Designing a minibinder against a bacterial peptidyl-prolyl cis-trans isomerase

The surface this binder covers on a bacterial peptidyl-prolyl cis-trans isomerase has two parts: a pocket rich in aromatic side chains, and a largely hydrophobic patch of strands. All structures here are computer models, and every effect on binding is predicted from them rather than measured.

Target sequence: MTQAKNGDSVKVKYTGRYEDGSVFDSSDEHGKPLEFVLGQGQMIPAFEKGVLGMALNETRTIEVLPEEGYGAYREDLVVDIDRAHLPEEMELEADRFIEWMQPDGQIGLAKILEVGEDSVKVDTNHPMAGRKLIFEVTLLQIQ

Starting binder, 65 residues: MSVFDEAQAGLIELLESDFRREGIGREEAFRRAIEIVREVKDPEAFLKTYGLEVKSDAFAALYRQ

Backbone model:
Amino acid sequence: MTQAKNGDSVKVKYTGRYEDGSVFDSSDEHGKPLEFVLGQGQMIPAFEKGVLGMALNETRTIEVLPEEGYGAYREDLVVDIDRAHLPEEMELEADRFIEWMQPDGQIGLAKILEVGEDSVKVDTNHPMAGRKLIFEVTLLQIQ
Amino acid sequence: MSVFDEAQAGLIELLESDFRREGIGREEAFRRAIEIVREVKDPEAFLKTYGLEVKSDAFAALYRQ
């Protein structure tokens, strides 16, 4: 029985869910299986580790703890922005997202948590920070 | 600077991941993703079409940052 090992090029299909069952990603949404070479560090370590040893057409559940994924949720990444620094025409509403530049120059999205009179509270954590990720993975091909 | 709803934010993340997979740096990948999403009228319809037609192995949640 052939099993996936480091160095193999593999094709998998997958569905990724949060603990509440909601889907955050799937190979079907991309219209094709995921192809990658095991052992190259292309994927997060827990996902690659979970694919090792799979037989063709085997389906596995791979659980990724927050520390193995995007890290713990950090309260110090919830910050207040002075409304005077935002465009007046900007339609600020809780649960919407704005462009955010980190002090180190990296950019991303920040989620608006609360719109106050003089400030806006935004969450600059990665959307998956602090979350357990659950992947259902089927090995389709080993090359 | 723009404000995005949840569907637009999801599309930005998907596109950023696709660009990162192709070797584009994080800042440039995000910038391109933002530019594309600003022009999209129906993010949910675009995500469905994009996923079917994109030749990318984008697993935004799966990639090392």

At the start, binder Phe4, Ala9, Ile12 and Phe30 cover the strand patch around target Phe97 and Leu109. The binder's C-terminal loop crosses the pocket, placing Leu62 against target Tyr14, Phe47 and Phe135. This design is the first running best, and all replacements are in the binder.

1. What happens with A9G and L14I, both in the first helix? Predicted binding is reduced. Binder Ala9 originally rests on target Phe97 and binder Leu14 grazes target His30, but the variant cannot be placed reliably. Glycine removes a methyl group and tends to loosen helices, a plausible cost, though neither replacement is tested alone.

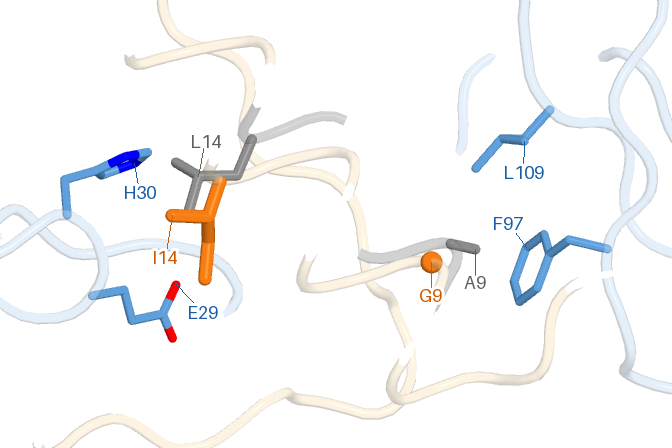
A9G and L14I near target Glu29, His30, Phe97 and Leu109, with old side chains gray, new ones orange and target residues blue. Each close-up shows one of several predicted models, with close polar atoms joined by dashes; the text counts only contacts that most of the models share.

2. How do A9I, F30P and L52Q fare together? The variant ranks lower, and its position is uncertain. It loses binder Phe30, which lies across target Ile107, Gly108 and Leu109, and proline may also distort the second helix. Crowding of target Phe97 by binder Ile9 could contribute, while binder Leu52 has only glancing contacts to lose.

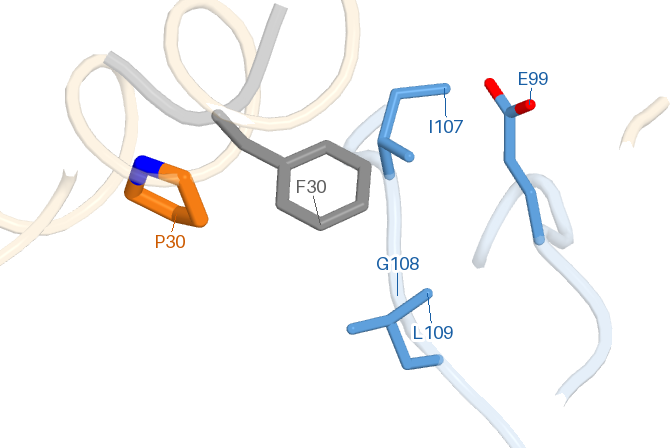
F30P beside target Glu99, Ile107, Gly108 and Leu109.

3. Do the loop replacements D5K, V54P and K55E make a difference? Predicted binding is essentially unchanged, and they are not kept. Binder Asp5 and Val54 only brush the target, and Lys55 has no lasting partner. That may explain the tolerance of two charge reversals, although the variant has no dependable bound model.

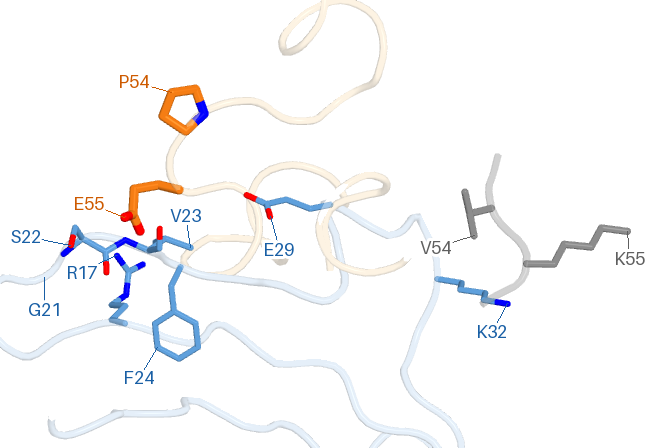
V54P and K55E overlaid on the earlier pose, near target Val23, Phe24, Glu29 and Lys32.

4. What do A58L and F59Q do in the C-terminal loop? The variant ranks about level with the running best, which stays. Binder Phe59 lies against target Tyr14 and Leu34, whereas glutamine just reaches target His30, and binder Leu58 finds no consistent contact. The ring's packing appears to contribute little.

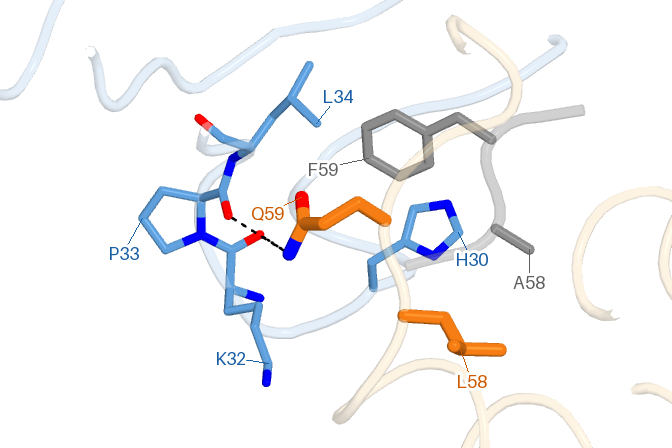
F59Q and A58L near target His30, Lys32, Pro33 and Leu34, with the old binder overlaid on the variant's pose.

5. And F59M by itself? Predicted binding is about the same, so phenylalanine stays. Binder Met59 gives up the contacts with target Tyr14 and Leu34 and only skims target Asp25. This single replacement suggests that the position does not require an aromatic ring.

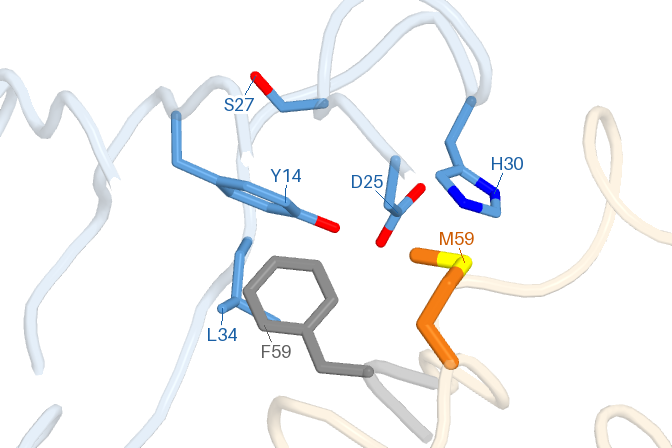
F59M among target Tyr14, Asp25, Ser27, His30 and Leu34.

6. What follows from E6D, I12F and S56K? Together they are predicted to destabilize the complex, and no clear binding arrangement emerges. Of the original binder residues, only Ile12 sits firmly on the target, at Leu109. A bulkier ring may fit poorly there, but aspartate could also weaken the first helix.

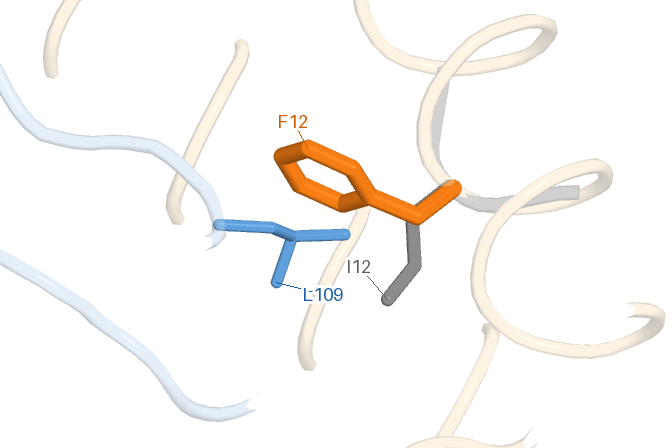
I12F overlaid on the earlier pose, beside target Leu109.

7. How does F59E alone compare? It ranks lower. The packing of binder Phe59 on target Tyr14 and Leu34 gives way to an uncertain placement. Since methionine is tolerated, as is glutamine alongside A58L, the likelier problem is negative charge, perhaps near target Asp25.

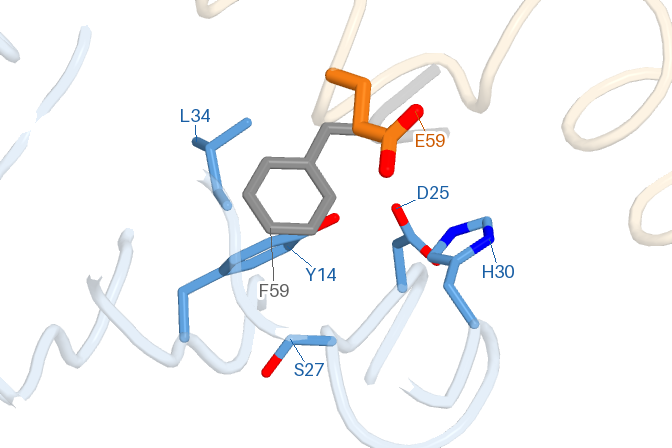
F59E with target Tyr14, Asp25, Ser27, His30 and Leu34.

8. What if L47Q accompanies F59E? Predicted binding is again reduced, with no reliable pose. Binder Leu47, in the third helix, has no regular contact with the target. The glutamate could account for the decline, as it causes one alone, so the effect of L47Q remains unclear.

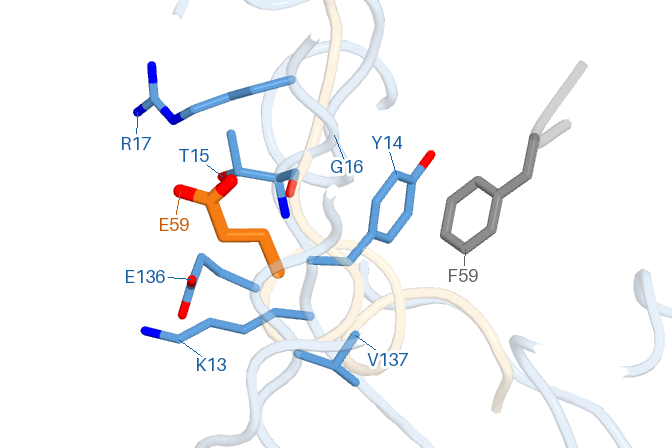
F59E overlaid on the earlier pose, near target Lys13 to Arg17, Glu136 and Val137.

9. Where does a variant with E6K, R21I and F59M rank? It falls below the running best, and its placement is unresolved. F59M is neutral alone, which points to the first-helix replacements or to the combination. Binder Glu6 hardly meets target Phe97 and binder Arg21 has no steady partner, so the contacts offer little explanation.

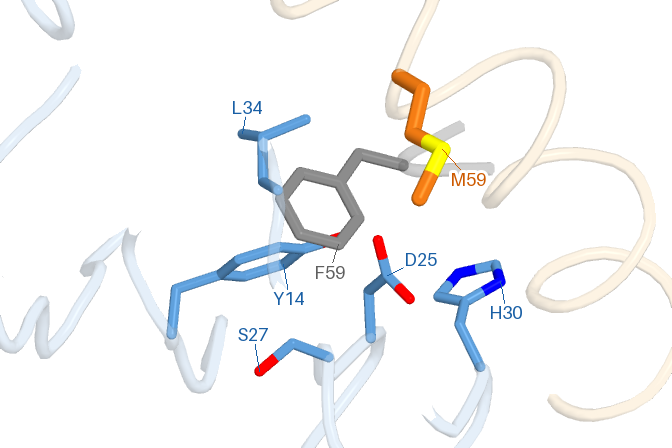
F59M near target Tyr14, Asp25, Ser27, His30 and Leu34.

10. What comes of I34V, A61T and L62P? Predicted binding is improved, and all three enter the running best. Binder Pro62 keeps leucine's pocket contacts and its backbone hydrogen bond with target Ile44, while adding packing against target Leu34, Met43 and Ile44. A compact, rigid ring plausibly suits this hydrophobic pocket. Binder Thr61 loses alanine's packing on target Phe24 and Met128, but its backbone bonds to target Asp25 as well as Tyr70. In the second helix, binder Val34 largely withdraws from target Glu99. The gain belongs to the set.

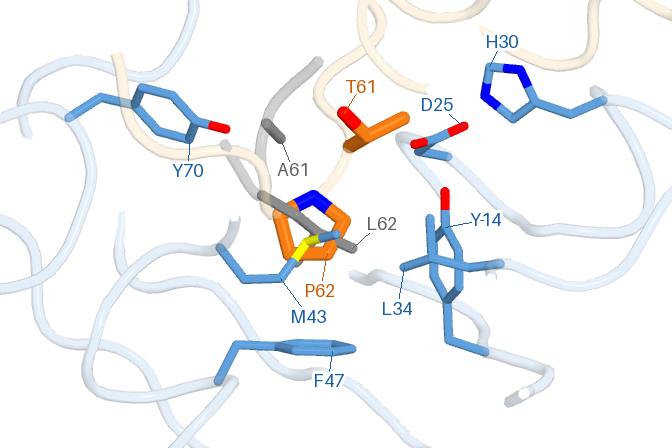
L62P and A61T among target Tyr14, Asp25, Leu34, Met43, Phe47 and Tyr70.

11. How does the design respond to D5K, A9Y and R26Y? It ranks far lower and has no trustworthy bound model. In the running best, binder Ala9 sits against target Phe97, and binder Arg26, in the second helix, against target Gln106. Tyrosine may be too bulky at either site. Variants with glycine, isoleucine or tyrosine at position 9 all decline, hinting at a close fit for alanine, though each carries other replacements.

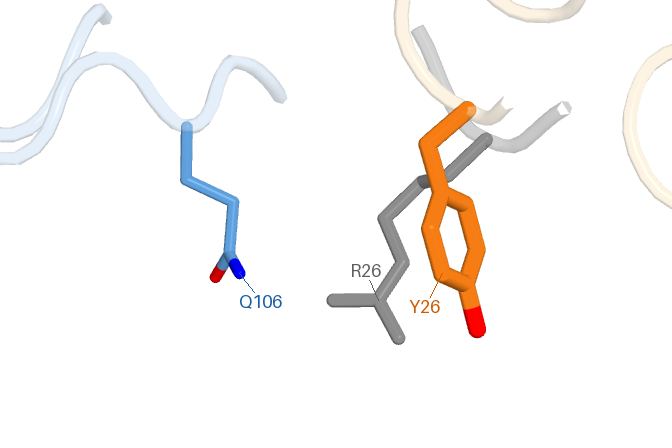
R26Y overlaid on the earlier pose, beside target Gln106.

12. What is the effect of K55R and P62D? Predicted binding is roughly unchanged, and neither is kept. The binder shifts: Asp62 holds none of proline's pocket contacts, its neighbors Thr61 and Tyr63 lose hydrogen bonds, and Arg55 only grazes target Glu29, where lysine packed. Binder Leu14 now meets that glutamate. The contacts do not explain why such losses cost so little.

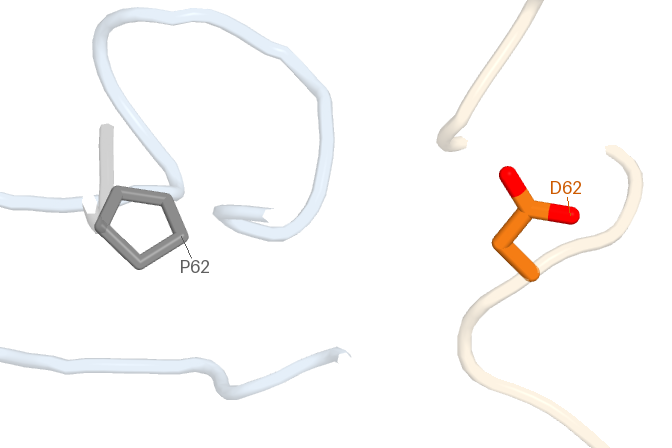
P62D with the old binder overlaid on the variant's pose and no target residue close enough to draw.

13. Do D18E, K41P and Y50Q alter the ranking? The variant ranks higher and becomes the running best. In the first helix, binder Asp18 scarcely reaches target His30, while the longer Glu18 packs against it, hydrogen bonds to it and forms a salt bridge with target Lys32. Binder positions 41 and 50 have no stable target contact before or after. Extra reach is thus a reasonable explanation, though effects on the fold cannot be excluded.

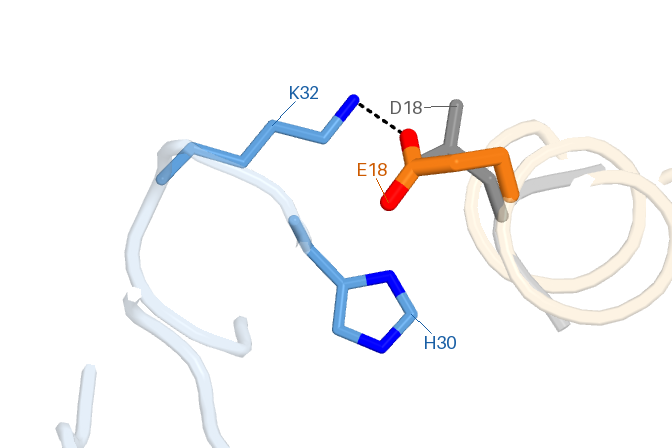
D18E beside target His30 and Lys32.

14. What about E6M with F30E? This pair is predicted to destabilize the complex greatly, leaving the pose undetermined. Binder Glu6 only brushes target Phe97, but binder Phe30 covers target Glu99, Ile107, Gly108 and Leu109. A carboxylate there would face hydrophobic surface and another negative charge, making F30E the likelier cause.

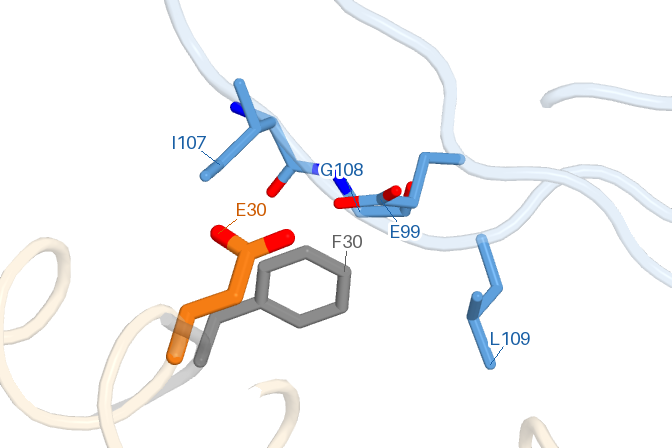
F30E overlaid on the earlier pose, with target Glu99, Ile107, Gly108 and Leu109.

15. How do E13S, R21N and A60Q compare with the running best? They rank about the same and are not carried forward. Binder Ser13 and Asn21 make no lasting contact, whereas Arg21 has by now settled against target His30, Lys32 and Leu34. Binder Gln60 trades alanine's packing on target Phe24, Tyr70 and Met128 for contact with Asp25 and a hydrogen bond to Glu29. Other contacts with target Tyr70 also disappear, so the new interactions may be offsetting losses.

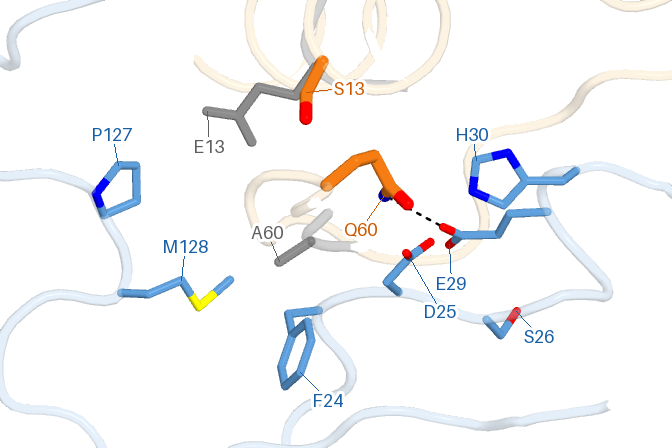
A60Q and E13S with target Phe24, Asp25, Glu29, Pro127 and Met128.

16. What results from E18L and F30W? Predicted binding is sharply reduced, and the variant cannot be positioned with confidence. Leucine cannot reproduce binder Glu18's polar bonds to target His30 and Lys32. Tryptophan may also be too large for binder Phe30's place on the strands. Either or both could be responsible.

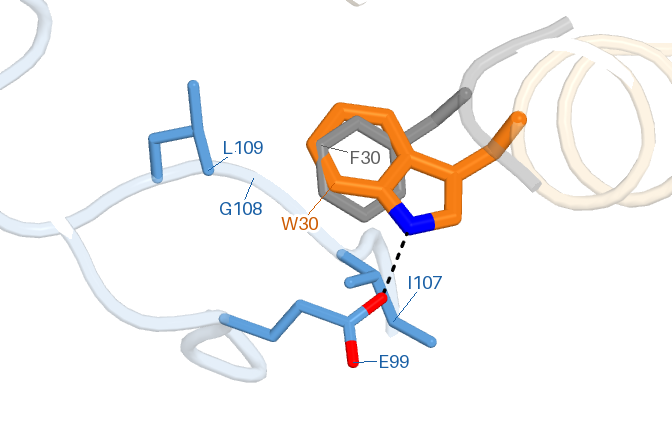
F30W beside target Glu99, Ile107, Gly108 and Leu109.

17. Does G10S, in the first helix, matter? It is predicted to stabilize the complex and joins the running best. Neither residue contacts the target consistently. Elsewhere, binder Asp57 gains a hydrogen bond to target Tyr18 and binder Gln65 meets target His126, while losses include binder Glu18's salt bridge. These exchanges give no clear explanation, but serine may steady the helix by being less flexible than glycine.

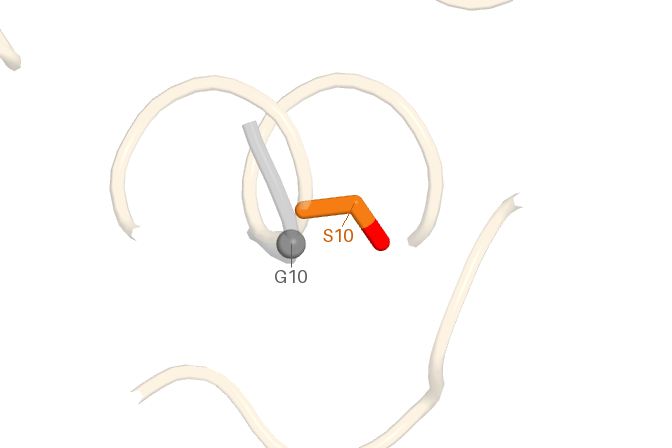
G10S, with no target residue close enough to draw.

18. What happens when F59Y and A60F are combined in the C-terminal loop? Predicted binding is improved, and both are kept. Binder Ala60, by now only grazing target Tyr70, becomes a ring lying against target His126, Pro127 and Met128. Binder position 59 leaves the latter two residues, and as tyrosine it rests on target Glu29 and forms a backbone hydrogen bond with target Phe24. Binder Lys55, Ser56 and Ala58 also gain contacts, although binder Pro62 loses target Leu34 and Met43. The pair seems to seat the loop more broadly.

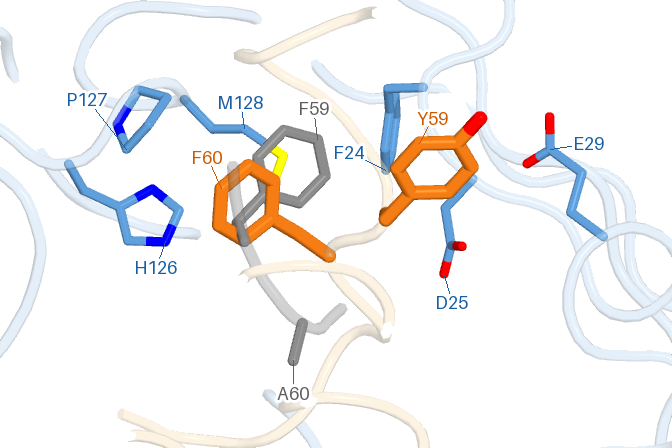
F59Y and A60F near target Phe24, Asp25, Glu29, His126, Pro127 and Met128, with the old binder overlaid on the variant's pose.

The overall best design carries G10S, D18E, I34V, K41P, Y50Q, F59Y, A60F, A61T and L62P. It ranks far higher than the start, and its interface is predicted with confidence.

Final sequence: MSVFDEAQASLIELLESEFRREGIGREEAFRRAVEIVREVPDPEAFLKTQGLEVKSDAYFTPYRQ

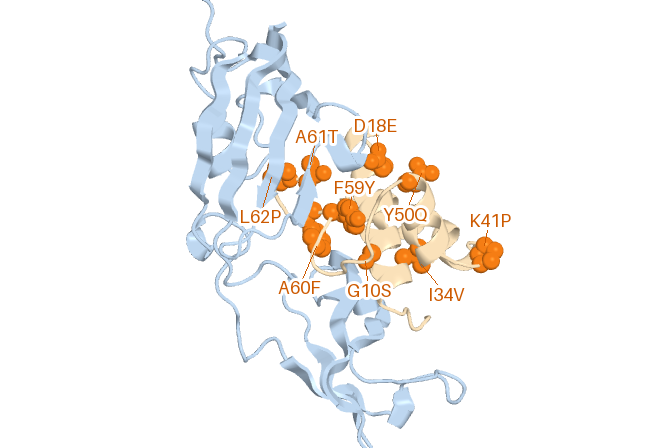
The final complex, with the target pale blue, the binder pale orange and side chains that differ from the start as orange spheres.

On the strand patch, the predictions favor closely fitted hydrophobic side chains: binder Phe4 and a small Ala9 against target Phe97, and binder Ile12 and Phe30 against target Leu109. Binder Arg38 adds a salt bridge to target Glu99. At target His30, they favor a polar side chain with enough reach, such as binder Glu18.

Around the pocket, the favored binder loop has threonine at 61, hydrogen bonding to target Tyr14 and Asp25, and proline at 62 against target Tyr14, Ile44, Phe47 and Phe135, although a shifted variant ranks similarly without that proline. Aromatic rings at binder positions 59 and 60 extend the packing, and backbone hydrogen bonds to target Phe24, Ile44 and Tyr70 hold the loop in place.

The clearest replacement to avoid is glutamate at binder position 59. With less certainty, because the evidence comes from combined replacements, the predictions also favor keeping the sizes of binder Ala9 and Ile12 and avoiding proline, negative charge or a larger ring in place of Phe30.